# Substitutions in a minibinder against response regulator Rcp1

The target was the response regulator Rcp1 from Pirellulaceae.

Target sequence: MKISNAVVLLVEDNADDAYLTSVGFKRSDHDVTLHHVSNGEQCMEFLRKKGRFVDAPTPDIVLLDLNMPVMDGREVLAEISQDERLRRIRLLVLTTSDSPQDLAIAYEHGCASYIVKPFDLHDLQHTVDQICDYWFDITSLPTKA

Starting binder sequence: SLRNAILFRKLKNNVKLLMREEGMSKERTRRYVRRVIRRMPVSPEMRRELREYLEEVLEYFSQ

A model of the two together, with the target as the first chain:
Amino acid sequence: MKISNAVVLLVEDNADDAYLTSVGFKRSDHDVTLHHVSNGEQCMEFLRKKGRFVDAPTPDIVLLDLNMPVMDGREVLAEISQDERLRRIRLLVLTTSDSPQDLAIAYEHGCASYIVKPFDLHDLQHTVDQICDYWFDITSLPTKA
Amino acid sequence: SLRNAILFRKLKNNVKLLMREEGMSKERTRRYVRRVIRRMPVSPEMRRELREYLEEVLEYFSQ
Repeated sequence: MKISNAVVLLVEDNADDAYLTSVGFKRSDHDVTLHHVSNGEQCMEFLRKKGRFVDAPTPDIVLLDLNMPVMDGREVLAEISQDERLRRIRLLVLTTSDSPQDLAIAYEHGCASYIVKPFDLHDLQHTVDQICDYWFDITSLPTKA
Repeated sequence: SLRNAILFRKLKNNVKLLMREEGMSKERTRRYVRRVIRRMPVSPEMRRELREYLEEVLEYFSQ
């Protein structure tokens, strides 16, 4: 079933990277509501609907950078993997890290994919477009309550 | 080398996108692209050359 009004949570500490990723979603042919948080602590509050995020929607996918201050993405991966409700969410790593250790750990914790950010911004826009095509056109995602 | 030429071309294309398509300021573009250069797997000498080229490209697209 094709998703309309897909919800994406972008977890990215760098404001320019977040902006440029958001441009990719805006330029895609997909109807996406993009939410952005800038560290792992905010990510967990969003997913748990705590504090200022009490009315936050449940994302269809989470795009997670690993290198962040306060609570980094590796800590987020570990915490999400231990939560029976949250581990069902499709978590895609989108990060500059090409470390084999980070790759192995991310999949061990159940990420749905691991994507190294390209240096070329046109390639980044293409990557965002491919994510949308796969997850929102090709795959079937469960309806949210 | 051909690989090195590709890196310089990608850097120029990034600056063009940031300044002409996204309307970023020269200073914001410099800051972003210098961060990209820092993470490239290149020699210290190539990194310096890329940073020097960045200044030329920033000036070109500021006109």

All structures and binding outcomes described here were predicted by computation, and none was measured.

Candidate 1. L17M/E21Q/E22Q changed the binder's first helix. Leu17 had rested against the target's Leu121 and His122, both glutamates had formed salt bridges with its Arg27, and Glu22 had also hydrogen-bonded to Tyr19 and touched Val23. The variant was predicted to bind less avidly than the starting design, which remained the incumbent. Met17 reached only Leu121, Gln21 made no lasting contact, and Gln22 kept Tyr19 and Val23. Losing the negative charge beside Arg27 may have outweighed a new hydrogen bond from the binder's Arg39 to the backbone of target Lys117, although the methionine could have shared the blame.

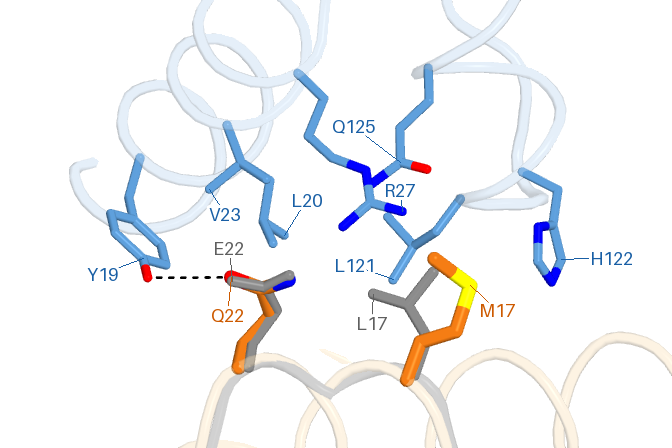
E22Q and L17M near target Tyr19, Val23, Arg27, Leu121 and His122, with old side chains in gray, new ones in orange and target residues in blue. In every panel, a dashed line is a polar contact in that particular model; the text goes by what most predictions agree on, which may be fewer bonds.

Candidate 2. E22D shortened the glutamate that touched the target's Tyr19, Val23 and Arg27. This substitution was predicted to weaken the interaction greatly and was dropped. Asp22 still paired with Arg27 but lost Tyr19 and Val23, and the binder's Glu21 lost its own salt bridge. Keeping the charge was apparently no compensation for a side chain one carbon shorter.

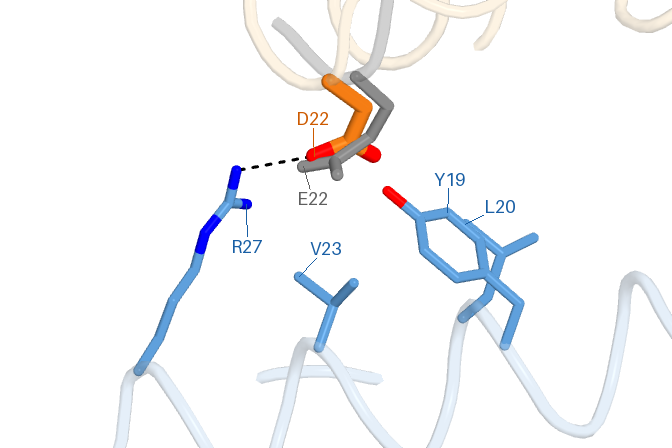
E22D with target Tyr19, Leu20, Val23 and Arg27.

Candidate 3. E21T/P41D replaced the binder's Glu21, a partner of target Arg27, and Pro41, a loop residue lying against target Phe119. Together they severely impaired modelled binding, and the incumbent stayed. Thr21 only grazed Arg27, and Asp41 found no stable partner. Either the missing salt bridge or the missing nonpolar contact could have been responsible.

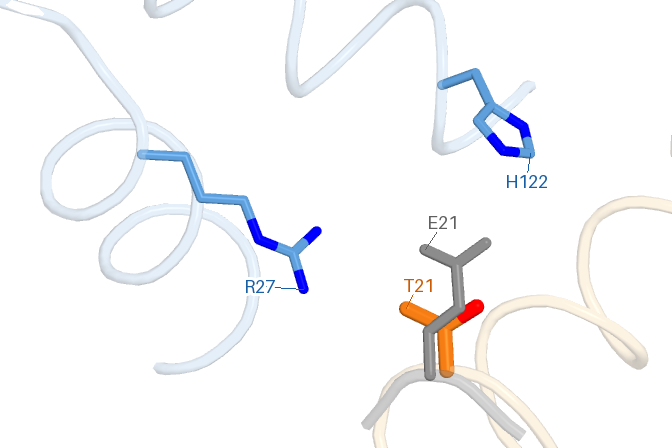
E21T with target Arg27 and His122.

Candidate 4. K10Q/V36S altered Lys10 in the binder's first helix, which leaned on target Asp120, and Val36 in the second, which touched Phe119. Afterwards, the binder was predicted to hold the target more tightly, and this candidate became the incumbent. Gln10 touched both Asp120 and Phe119, Ser36 stayed against Phe119, and the binder's Leu11 now reached that ring too. The helices may have settled more closely around Phe119, but neither substitution was tested alone.

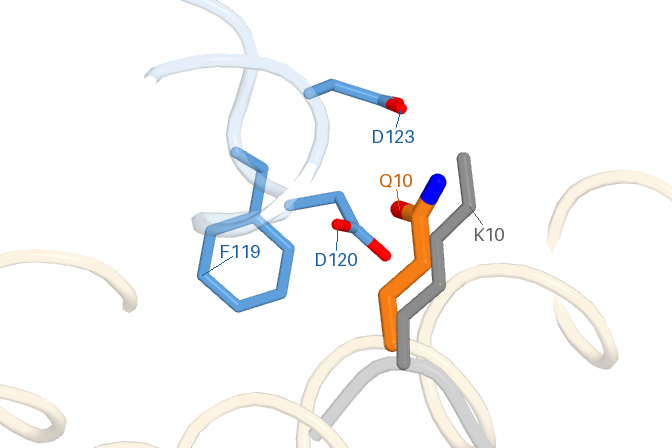
K10Q with target Phe119, Asp120 and Asp123.

Candidate 5. L17F put an aromatic ring where the binder's leucine met target Leu121 and His122. The binder was expected to bind about as tightly as before, so the incumbent was kept. Phe17 retained both neighbours and added Arg27 and Gln125, while the binder's Glu22 stopped packing against Tyr19 and its Met24 left Leu20. Gains at one spot seem to have been offset by losses nearby.

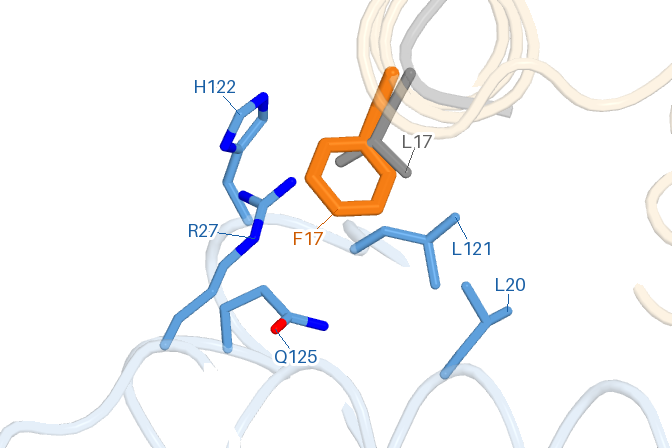
L17F with target Arg27, Leu121, His122 and Gln125.

Candidate 6. Q10R placed a positive charge at the binder position that lay against target Phe119 and Asp120. The variant was predicted to bind far less avidly than the incumbent and was set aside. Arg10 touched the same residues, so the contacts did not explain the drop. Although an aspartate lay next to it, the arginine gained no salt bridge.

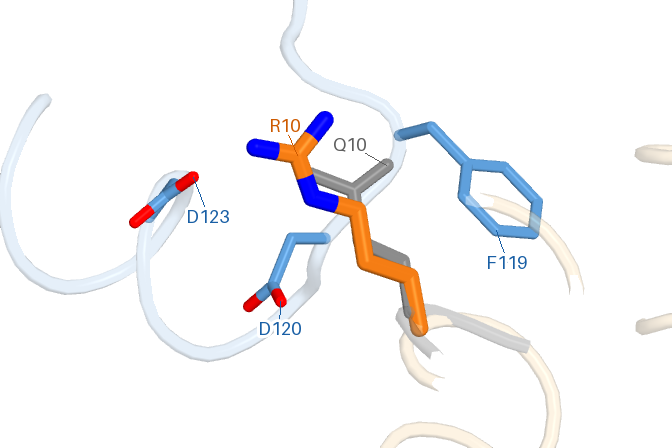
Q10R with target Phe119, Asp120 and Asp123.

Candidate 7. M40L exchanged a methionine in the loop after the binder's second helix, where it touched target Phe119. The substitution strengthened the predicted interaction and was carried forward in a new incumbent. Leu40 kept the contact, and the binder's Leu7 joined the group around Phe119. Branched and less flexible than methionine, leucine plausibly made a snugger pocket for the ring.

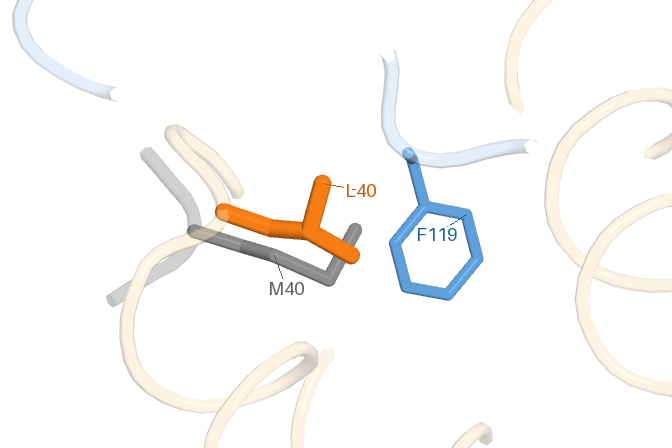
M40L with target Phe119.

Candidate 8. L11F enlarged another binder side chain that rested on target Phe119. Once introduced, it sharply impaired computed binding and was not retained. Phe11 hardly met Phe119, and the binder's Ser36 lost that ring as well. Its Met24 also parted from target Tyr19, and its Tyr32 from Leu121. The larger residue probably did not fit the pocket and disturbed packing across the interface.

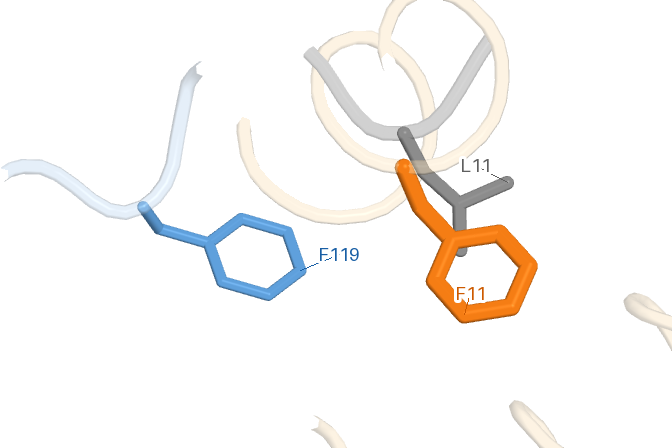
L11F with target Phe119.

Candidate 9. Q10G/N14W/E21A changed the binder's first helix in three places. Gln10 had touched target Phe119 and Asp120, Asn14 had hydrogen-bonded to the backbone of Phe119 and Leu121, and Glu21 had paired with Arg27. After these substitutions, the predicted hold on the target was far looser, and the incumbent stood. No reliable bound arrangement emerged, so new contacts could not be assigned. Tryptophan cannot reproduce the hydrogen bonding of an amide, alanine cannot form a salt bridge, and glycine tends to destabilize helices, so any of them might have contributed.

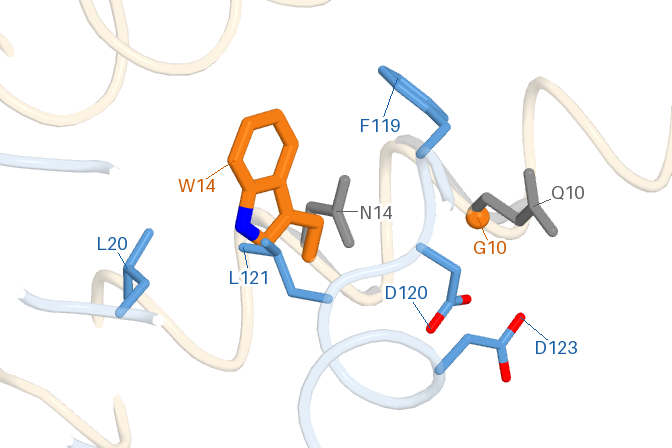
N14W and Q10G, laid onto the earlier design's pose, with target Leu20, Phe119, Asp120 and Leu121.

Candidate 10. E21D/E22N/Y32S shortened three binder side chains. Glu21 had paired with target Arg27, and Glu22 had met Tyr19 and Val23. Tyr32, in the second helix, had covered Asp16, Leu20 and Leu121 while hydrogen-bonding to Asp17. This binder was expected to bind much less tightly and was discarded. Its position on the target could not be modelled with confidence. Serine could hardly have filled the space of the tyrosine, but the two other substitutions may also have mattered.

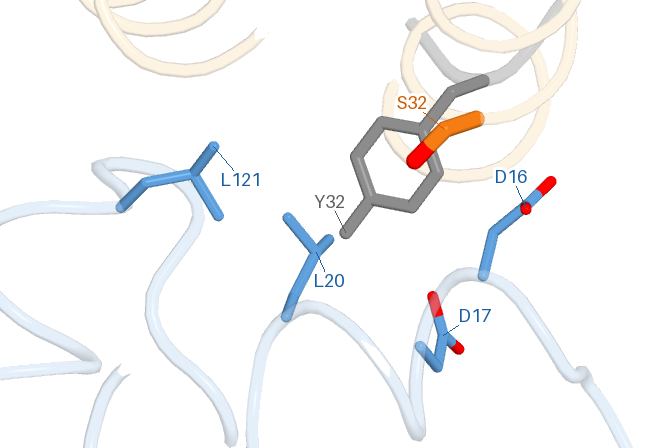
Y32S with target Asp16, Asp17, Leu20 and Leu121.

Candidate 11. E22L/M24F/P41K changed the end of the binder's first helix and two loop positions. Glu22 had contacted target Tyr19 and Val23, Met24 had lain against Tyr19 and Leu20, and Pro41 by now had no consistent partner. The variant was predicted to bind more avidly and took over as the incumbent. Leu22 sat against Val23, Phe24 lay on Asp16 and Tyr19, and Lys41 formed a salt bridge with target Asp98. Both the nonpolar fit and the new charge pair could have helped, and their shares were not separable.

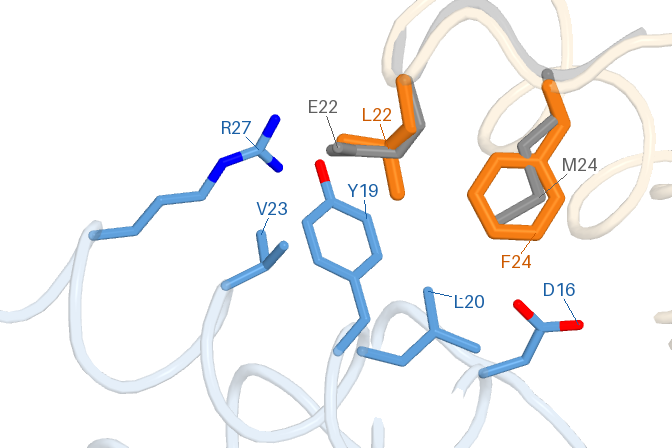
E22L and M24F with target Asp16, Tyr19, Leu20 and Val23.

Candidate 12. L18F enlarged the binder's leucine that sat against target Leu20 and Leu121. It was predicted to weaken the interaction, and the incumbent was unchanged. Phe18 touched the same leucines and the binder's Tyr32 gained packing against target Asp17, but the binder's Leu17 lost His122. The extra bulk may have nudged the helix out of its preferred position.

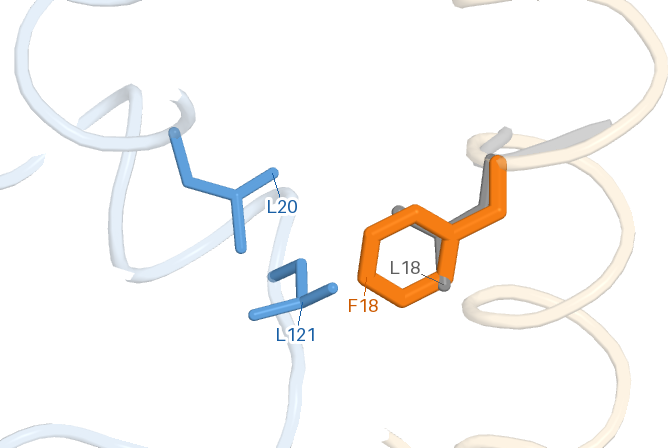
L18F with target Leu20 and Leu121.

Candidate 13. N14F replaced the binder's asparagine that hydrogen-bonded to the backbone of target Phe119 and Leu121. On its own, it greatly impaired predicted binding and was rejected. Phe14 still touched Leu121, as the binder's Leu40 now did, but the hydrogen bonds were gone, and the binder's Leu7, Gln10 and Leu11 all lost Phe119. The small amide had probably anchored the first helix against this stretch of the target.

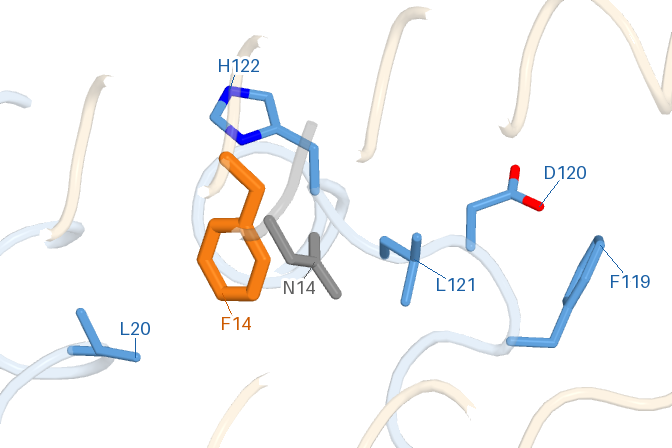
N14F with target Phe119, Asp120, Leu121 and His122.

Candidate 14. R39L removed a charge from the binder's second helix, where Arg39 formed a salt bridge with target Asp17 and touched Thr96. In the prediction, the binder held on about as tightly as the incumbent, which was retained. Leu39 kept only Thr96. The salt bridge seemed dispensable, perhaps because the binder's Arg35 also paired with Asp17 in the incumbent.

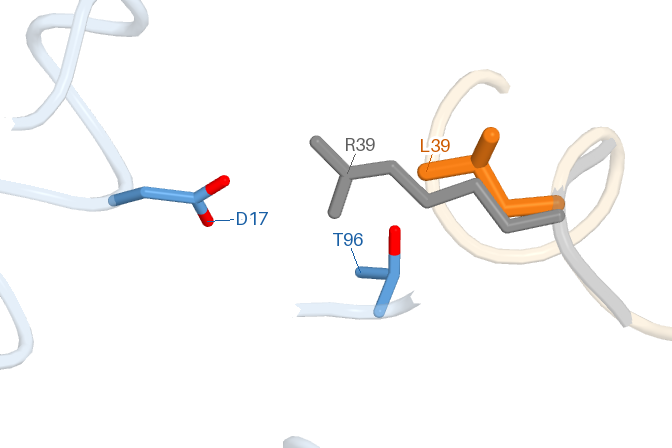
R39L with target Asp17 and Thr96.

Candidate 15. Q10H/F24R/Y32F altered the binder's Gln10, beside target Phe119 and Asp120, its Phe24, against Asp16 and Tyr19, and its Tyr32, which lay across Leu20 and Leu121 and hydrogen-bonded to Asp17. The binder was expected to bind far less tightly, so the incumbent remained. Modelling gave no trustworthy pose. Phe32 lacked the hydroxyl for the bond to Asp17, and Arg24 replaced a ring with a flexible charged chain, but neither these nor His10 could be singled out.

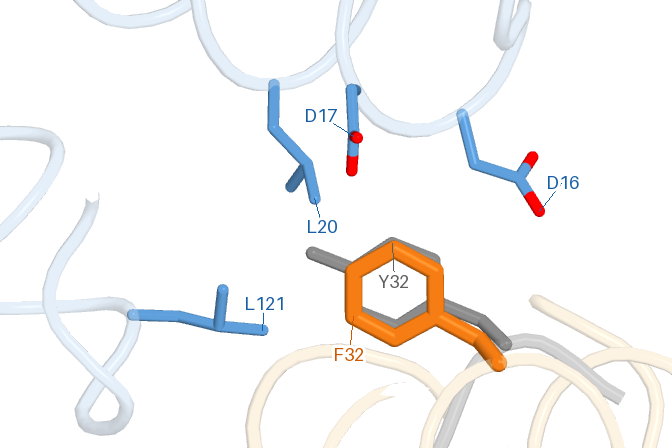
Y32F with target Asp16, Asp17, Leu20 and Leu121.

Candidate 16. N14E/L22I/Y32R replaced the binder's Asn14, bonded to the backbone of target Phe119 and Leu121, its Leu22, against Val23, and its Tyr32, which spanned Asp16, Asp17, Leu20 and Leu121. The variant was predicted to bind far less avidly and was not adopted. Its placement on the target was too uncertain to read contacts from. Glutamate cannot donate hydrogen bonds as asparagine does, and both new charges would have faced target leucines, though the cause remained unresolved.

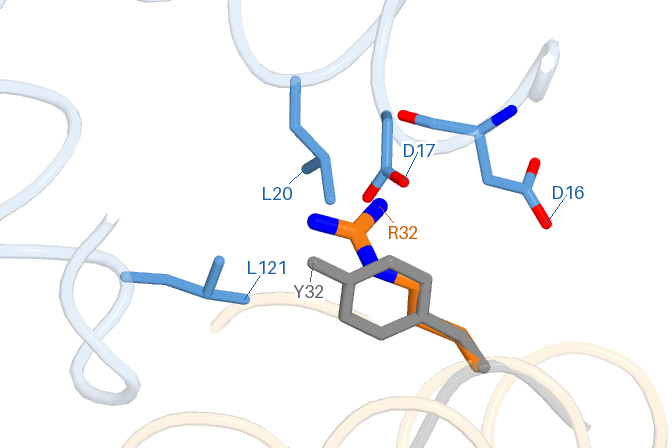
Y32R, laid onto the earlier design's pose, with target Asp16, Asp17, Leu20 and Leu121.

The best design overall was candidate 11, which carried K10Q/E22L/M24F/V36S/M40L/P41K. Its interface was modelled with confidence, and it was predicted to bind far better than the starting design.

Final binder sequence: SLRNAILFRQLKNNVKLLMRELGFSKERTRRYVRRSIRRLKVSPEMRRELREYLEEVLEYFSQ

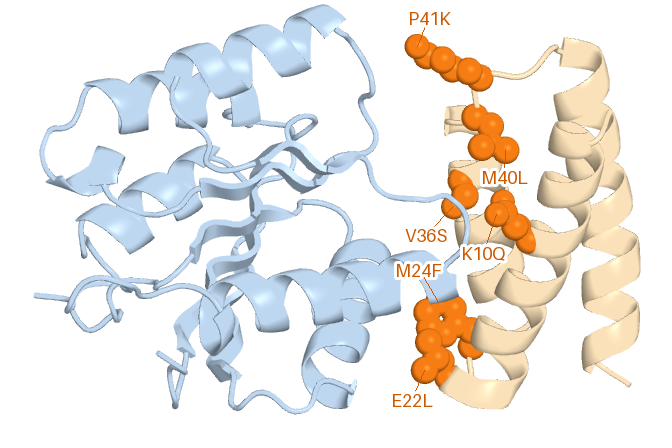
The final complex, with the target in pale blue, the binder in pale orange and the side chains that differ from the start as orange spheres.

The predictions favored a close-fitting pocket around the target's Phe119, formed by the binder's Leu7, Gln10, Leu11, Ser36 and Leu40. Leucine outperformed methionine at position 40, whereas arginine at 10 and phenylalanine at 11 were costly. Next to this pocket, they favored asparagine at binder position 14 to hydrogen-bond with the target's backbone, and leucine over phenylalanine at 18 against target Leu20 and Leu121. Binder Tyr32 joined those leucines to target Asp17, and every candidate that replaced it fared badly, although always with other substitutions present.

Toward the edges, the favored design had Glu21 facing target Arg27, nonpolar Leu22 and Phe24 on the Val23 and Tyr19 surface, and Lys41 facing Asp98, each supported only by combined substitutions. Binder position 17 tolerated phenylalanine, and position 39 tolerated leucine. The predictions argued against shortening position 22 to aspartate, giving up the backbone hydrogen bonds, or forcing aromatic bulk into positions 11, 14 and 18.